Substitutions in a nanobody against a Streptomycetaceae carrier domain-containing protein

The target sequence was: MAELTEPGEPPRPSRPAAPRGPAASAGPGDPGALTGLVADVLRTPVEEVTEETGPATTSAWTSLRHVQIVSRVEQVYGIRFTGREARGCRTVGALRAALAGKLGAP

The starting nanobody sequence was: QVQLQESGGGLVQPGGSLRLSCAASGSISSFYDLGWYRQAPGKQRELVAAIVVDFGTGYADSVKGRFTISRDNAKNTVYLQMNSLKPEDTAVYYCTAYDAETGQTYWGQGTQVTVSS

Backbone model:
């Protein structure tokens, strides 16, 4: 019996919601934009978010929040991380470095 | 390569429980990220529960304390235990598996959950 994963069948309907972010409000040169994004997803005061913030330093950074952070960054900055890049983003600092690499830094 | 099939949805009264199952036709590697999304009519699809490799589990605030995601590697199955169900939980629920090595995301067809008296 044919299933949705048959070779000629189109991919499943739309991926998790990750619409493009507004171009003017989320530049790579605004270090506070990323920090604020992470703070918003974690429901954490922005002043508590540091470059070392991650699953090892805060219980707020759960699996679900990690998926949301990555998706929100992809949406806001108009980029896509590979799975390995996303898993390597275990701190805000690592996330910032990965984002910089996606935005055209060699 | 991986096919996912959800089951266990249905009609349930408020306060009731359901357990959703997601059977995979291929092996769900310990390296796959797993999740449950839901989409109600007229709403955006939302992630409600996830297991991400090296990050553990996580839940949306709206379901925390009521829903539990789990996996049984021997049965190649992902579960979502849903307790204390409310009418706002009414949605189609989708199981996902993400292979970080290939970048492939697999989705099930969805199973309807309706919470209504």
């Amino acid at each position: 019996m044919a299933e949705l994963t048959e070779p000629g069948e189109p991919p499943r309907p739309s991926r998790p919601a990750a619409p493009r972010g507004p171009a003017a409000s989320a530049g790579p040169g605004d270090p506070g934009a990323l920090t604020g994004l992470v703070a918003d997803v974690l429901r954490t005061p922005v002043e508590e978010v540091t470059e070392e913030t991650g699953p090892a330093t805060t219980s707020a950074w759960t699996s679900l929040r990690h998926v949301q952070i990555v998706s929100r960054v992809e949406q806001v900055y108009g980029i896509r991380f590979t799975g390995r890049e996303a898993r390597g983003c275990r701190t805000v600092g690592a996330l910032r470095a990965a984002l910089a690499g996606k935005l055209g830094a060699p | 390569q991986v096919q996912l099939q959800e089951s266990g949805g249905g009609l349930v009264q408020p306060g009731g429980s359901l357990r959703l199952s997601c059977a995979a036709s291929g092996s769900i590697s310990s390296f796959y990220d797993l999740g449950w999304y839901r989409q109600a009519p007229g709403k955006q699809r939302e992630l409600v529960a996830a297991i991400v490799v090296d990050f553990g589990t996580g839940y949306a605030d709206s379901v925390k304390g009521r829903f539990t995601i789990s996996r049984d590697n021997a049965k190649n199955t992902v579960y979502l235990q849903m307790n204390s169900l409310k009418p706002e939980d009414t949605a189609v629920y989708y199981c996902t598996a993400y292979d970080a090595e290939t970048g492939q995301t697999y989705w099930g067809q969805g199973t309807q959950v309706t919470v209504s008296s």

The site centred on two largely helical stretches of the target, S63 to Q68 and G83 to R90. The binder's CDR2 lay against the first, and its CDR3 and CDR1 met the arginine-rich second. Residues are numbered sequentially along each chain, not by an antibody scheme. All structures and binding effects were computed, not measured. Each step altered the working design, meaning the best so far.

The first step combined F55H and G58A in CDR2. The binder's F55 had nestled among target P55, W61, S63, H66 and R90, while G58 grazed T62 to L64. With these substitutions in place, predicted binding was far worse. No reliable pose emerged, perhaps because the smaller, more polar histidine suited that pocket poorly.

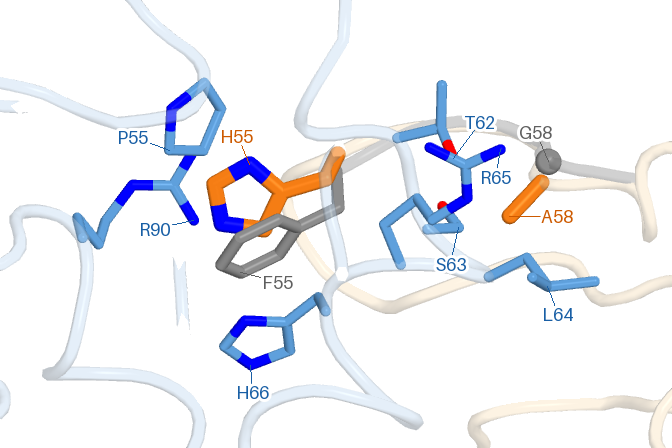
F55H and G58A overlaid on the earlier pose near target P55, S63 and H66, with old side chains gray, new ones orange and target residues blue. Throughout, dashed lines are the polar contacts of just the one model drawn; only those that persist from model to model count as bonds in the text.

Next came F55R and T57V, replacing the same ring and a threonine hydrogen-bonded to target S63. According to the model, the pair probably lowered affinity sharply. The binder could not be placed with confidence; arginine would have put a positive charge beside target R90, and valine lacks threonine's hydroxyl.

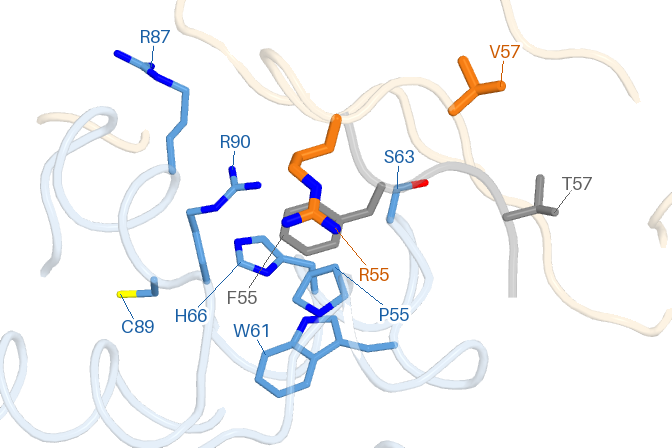
F55R and T57V, with target W61, S63, H66 and R90.

The third step paired F55W, again at the pocket, with Y59G, at a tyrosine that only brushed target L64. Predicted binding fell far below the working design's. The pose was uncertain: tryptophan may have been too large, or glycine may have loosened CDR2.

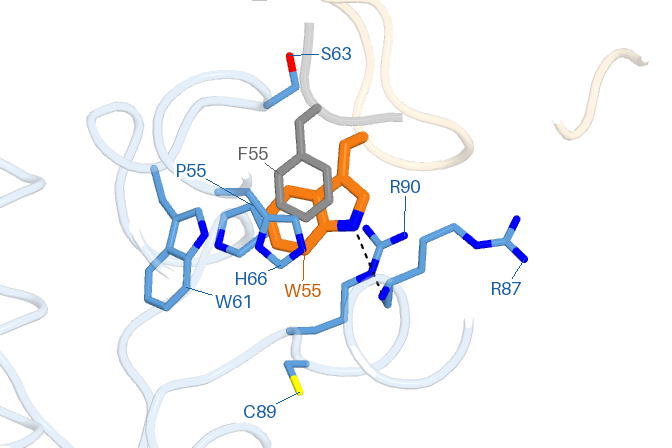
F55W, with target P55, W61, H66 and R90.

V52M and G58R followed. The binder's V52 had rested against target S63 and shared a backbone hydrogen bond with it, and G58 lay close by. So altered, the binder was expected to bind much more weakly. No dependable complex resulted, possibly because two long side chains crowded the approach to S63.

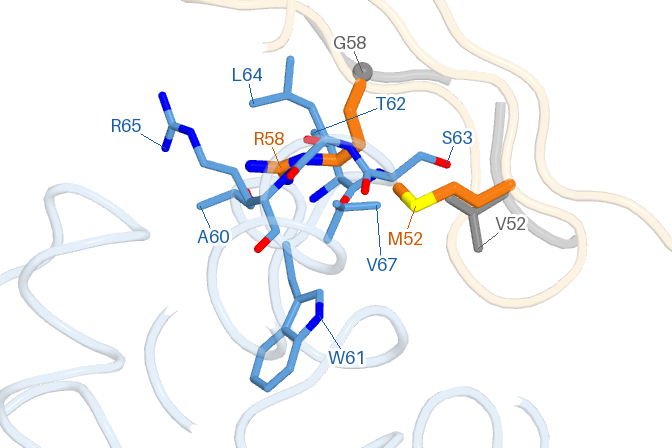
G58R and V52M overlaid on the earlier pose near target T62, S63 and L64.

The fifth step made Y98H and A100E in CDR3. Y98 had lain against target G83 and hydrogen-bonded to its backbone, while A100 touched G83 and R87. The model indicated higher affinity, and this became the working design. The pose shifted: H98 bonded to the backbone of target F81, and E100 formed a salt bridge with R87 and backbone hydrogen bonds with G83 and R84. The binder's D99 also bonded to G83, while F31 and D33 lost their links to R87. An acid among arginines was a plausible gain, though neither substitution was tested alone.

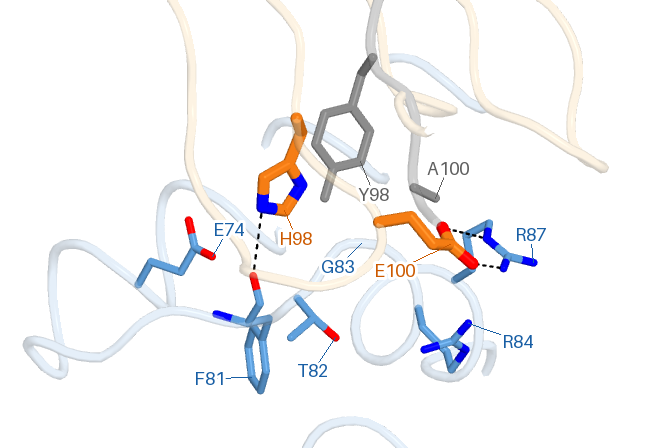
A100E and Y98H, with target F81, G83, R84 and R87.

D99Q and E100Y then replaced the two acids whose backbones held target G83, one of which also paired with R87. Predicted binding dropped steeply against the working design. No credible pose remained, and losing negative charge beside the arginines was a likely cause.

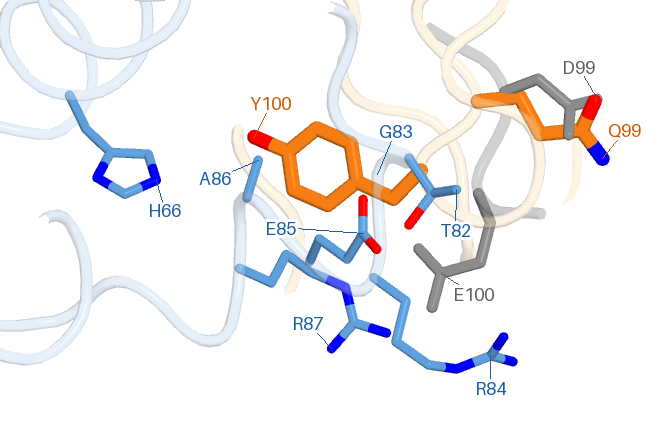
E100Y and D99Q overlaid on the earlier pose near target G83, R84 and R87.

The seventh step combined D33Y, at a CDR1 residue now without steady contact, and E100V, at the partner of target R87. With both present, the binder plausibly bound far worse. Its placement was unresolved, but valine, like tyrosine before it, could not have supplied the salt bridge.

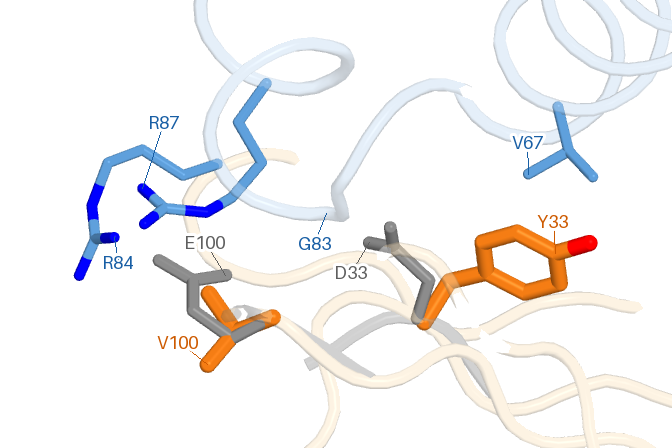
E100V and D33Y overlaid on the earlier pose near target V67, R84 and R87.

D54F and D99N came next. The binder's D54 had a salt bridge with target R87 and a backbone hydrogen bond with R90, and D99 bonded to G83. The model pointed to a large loss of affinity. It settled on no trustworthy pose; once more, two acids had been removed opposite a basic surface.

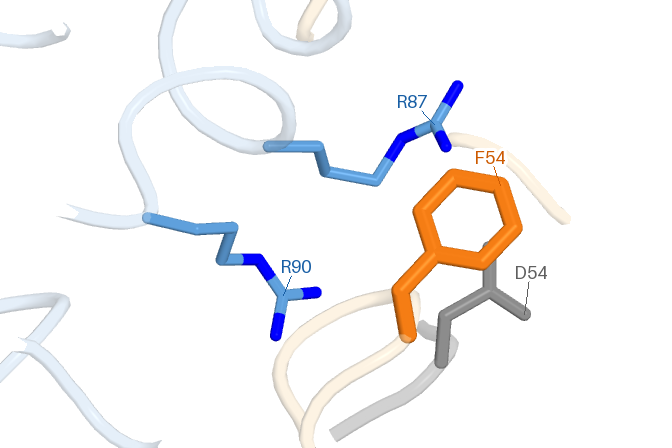
D54F overlaid on the earlier pose beside target R87 and R90.

The ninth step made H98K and E101D. H98 had bonded to the backbone of target F81, and E101 had paired with R84. Predicted binding rose, and both substitutions were carried forward. K98 kept the F81 bond and added a salt bridge with target E74, while D101 retained R84. The binder's Y94, Q104 and W107 also met the target's N-terminal stretch. The new charge pair was the likeliest explanation, although it was not isolated.

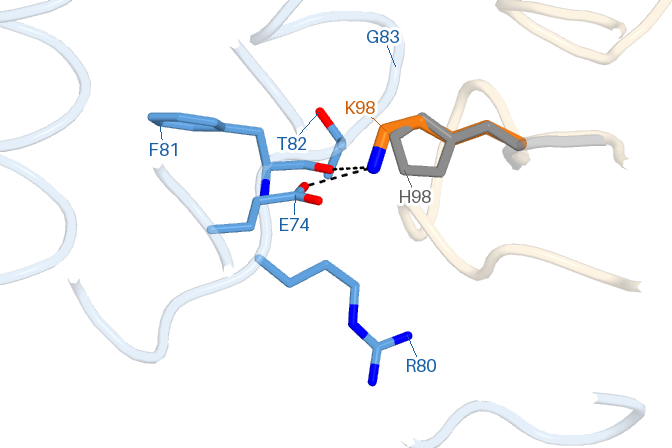
H98K, with the old binder overlaid on the new pose near target E74 and F81.

G58T and G103K replaced two binder glycines, the first now hydrogen-bonded to target S63, the second skimming R80 to G83. This variant was expected to bind far more weakly. No convincing pose was found. Threonine may have lacked room, and lysine may have been repelled by target R80.

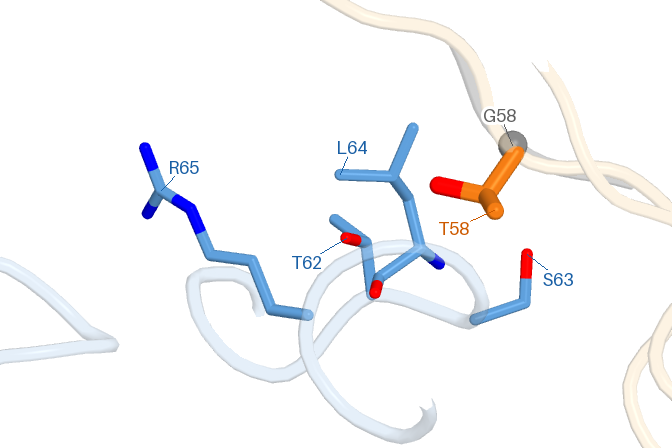
G58T overlaid on the earlier pose near target T62 to R65.

The eleventh step paired E100D, shortening the acid that held target R87, with T102I, at a residue just reaching R80 and T82. Modelled affinity was about the same, and the working design was kept. D100 formed salt bridges with both R84 and R87, while I102 remained peripheral. Charge at position 100 apparently mattered more than length.

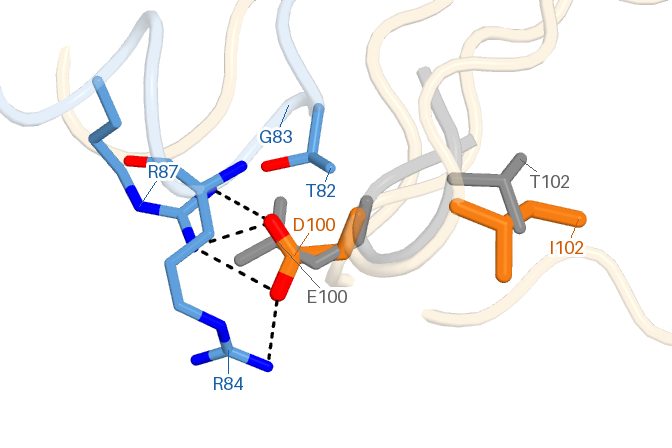
E100D and T102I, with target T82, R84 and R87.

Y32H and K98N followed. The binder's Y32 had hydrogen-bonded to target H66 and lain against G83, A86 and R87, while K98 held E74 and F81. Predicted binding fell below the working design's. H32 kept only G83 and R87, N98 made no lasting contact, and the N-terminal contacts disappeared. Losing the E74 salt bridge plausibly contributed.

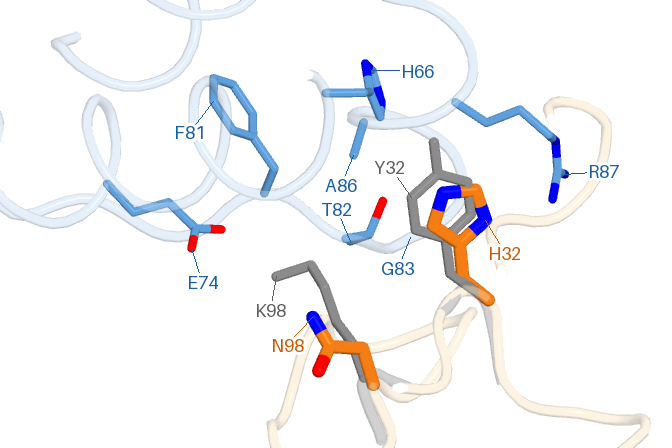
Y32H and K98N, with target H66, E74, F81 and R87.

The thirteenth step combined Y32L, at the tyrosine against target H66, with G58F, at the glycine bonded to S63. With these in place, predicted binding was far worse. The model could not position the binder reliably. All four replacements of G58 had now fared this way, suggesting little room there, though each had a companion substitution.

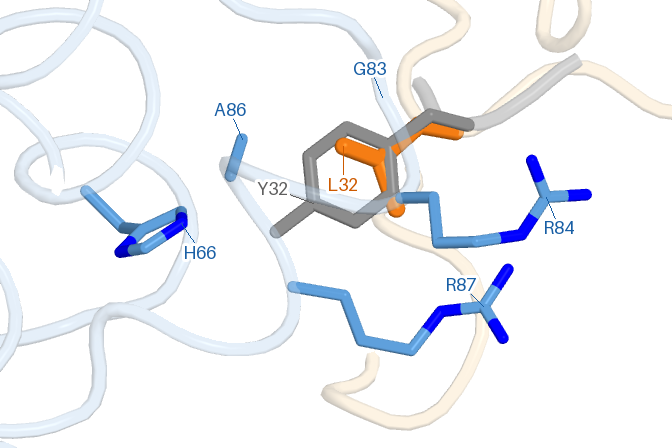
Y32L overlaid on the earlier pose near target H66, G83 and R87.

Y32G and D99L then removed that tyrosine's side chain and the acid whose backbone bonded to target G83. According to the model, affinity probably changed little, and the working design stood. G32 made no steady contact, while L99 preserved the backbone bond. Neither old side chain seemed essential, which cast suspicion on K98N and G58F in the two preceding steps.

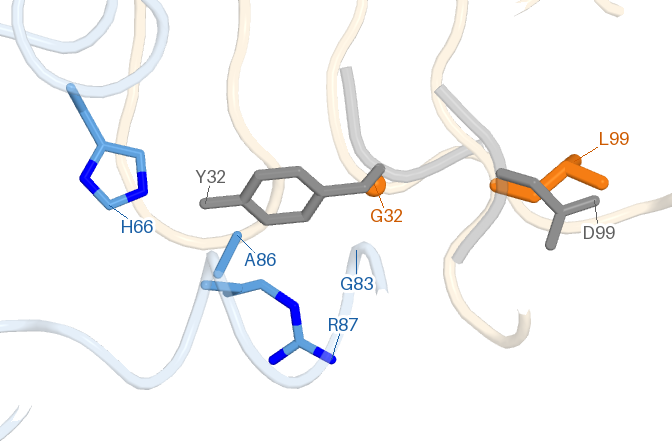
Y32G and D99L, with target H66, G83 and R87.

The fifteenth step made Y32F, deleting the hydroxyl of the tyrosine bonded to target H66, and G56I, at a glycine that only grazed S63. Predicted binding improved, and this became the working design. The pose shifted, leaving F32 without steady contact and I56 bonded backbone to backbone with S63. The binder's A50 and V52 gained contacts with S63, while T57 lost its bond there and D54 its salt bridge with R87. Isoleucine may have stiffened CDR2 favourably, but the two effects were not separated.

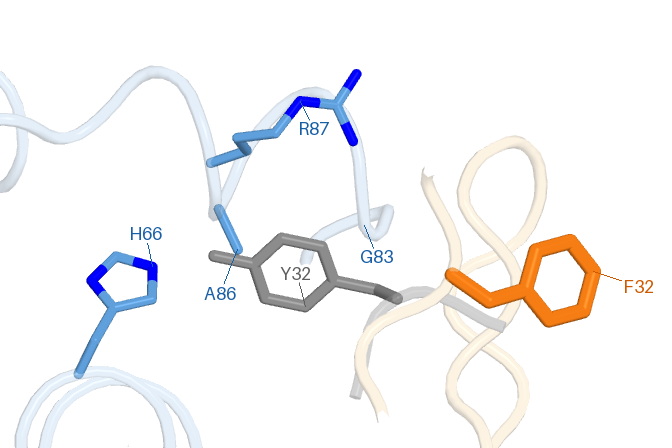
Y32F, with target H66, G83, A86 and R87.

I56G and K98F replaced the isoleucine bonded to target S63 and the lysine holding E74, F81 and G83. The resulting binder was expected to bind much more weakly. No pose was well supported. Since earlier working designs had tolerated G56, the bulky, uncharged F98 was the stronger suspect.

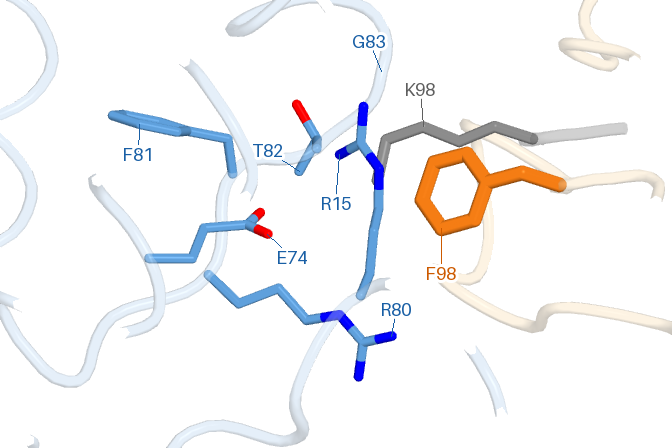
K98F, with target E74, R80, F81 and G83.

The best design overall came from the fifteenth step and carried Y32F, G56I, Y98K, A100E and E101D. It had a confidently modelled interface and was predicted to bind far better than the start. Its sequence was: QVQLQESGGGLVQPGGSLRLSCAASGSISSFFDLGWYRQAPGKQRELVAAIVVDFITGYADSVKGRFTISRDNAKNTVYLQMNSLKPEDTAVYYCTAKDEDTGQTYWGQGTQVTVSS

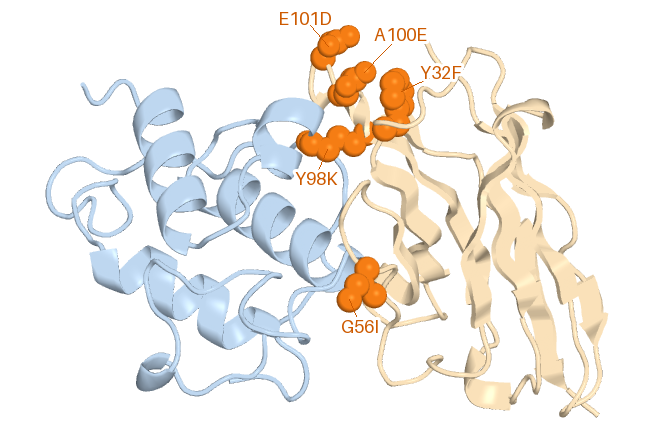
The whole final complex, with the target pale blue, the binder pale orange and side chains differing from the start as orange spheres.

The predictions favoured a binder with two anchors. In CDR2, they favoured phenylalanine at 55 in the pocket lined by target P55, W61, H66 and R90, with V52 and I56 bonded to S63 and framework L47 covering L64 and V67. In CDR3, they favoured lysine at 98 for target E74, acids of either length at 100 and 101 for R84 and R87, and backbone bonds from 99 and 100 to G83. Positions 32, 99 and 102 appeared more permissive. The predictions argued against replacing F55, adding a side chain at 58, neutralising 98 or 100, and perhaps losing D54, although all of these inferences rested on paired substitutions.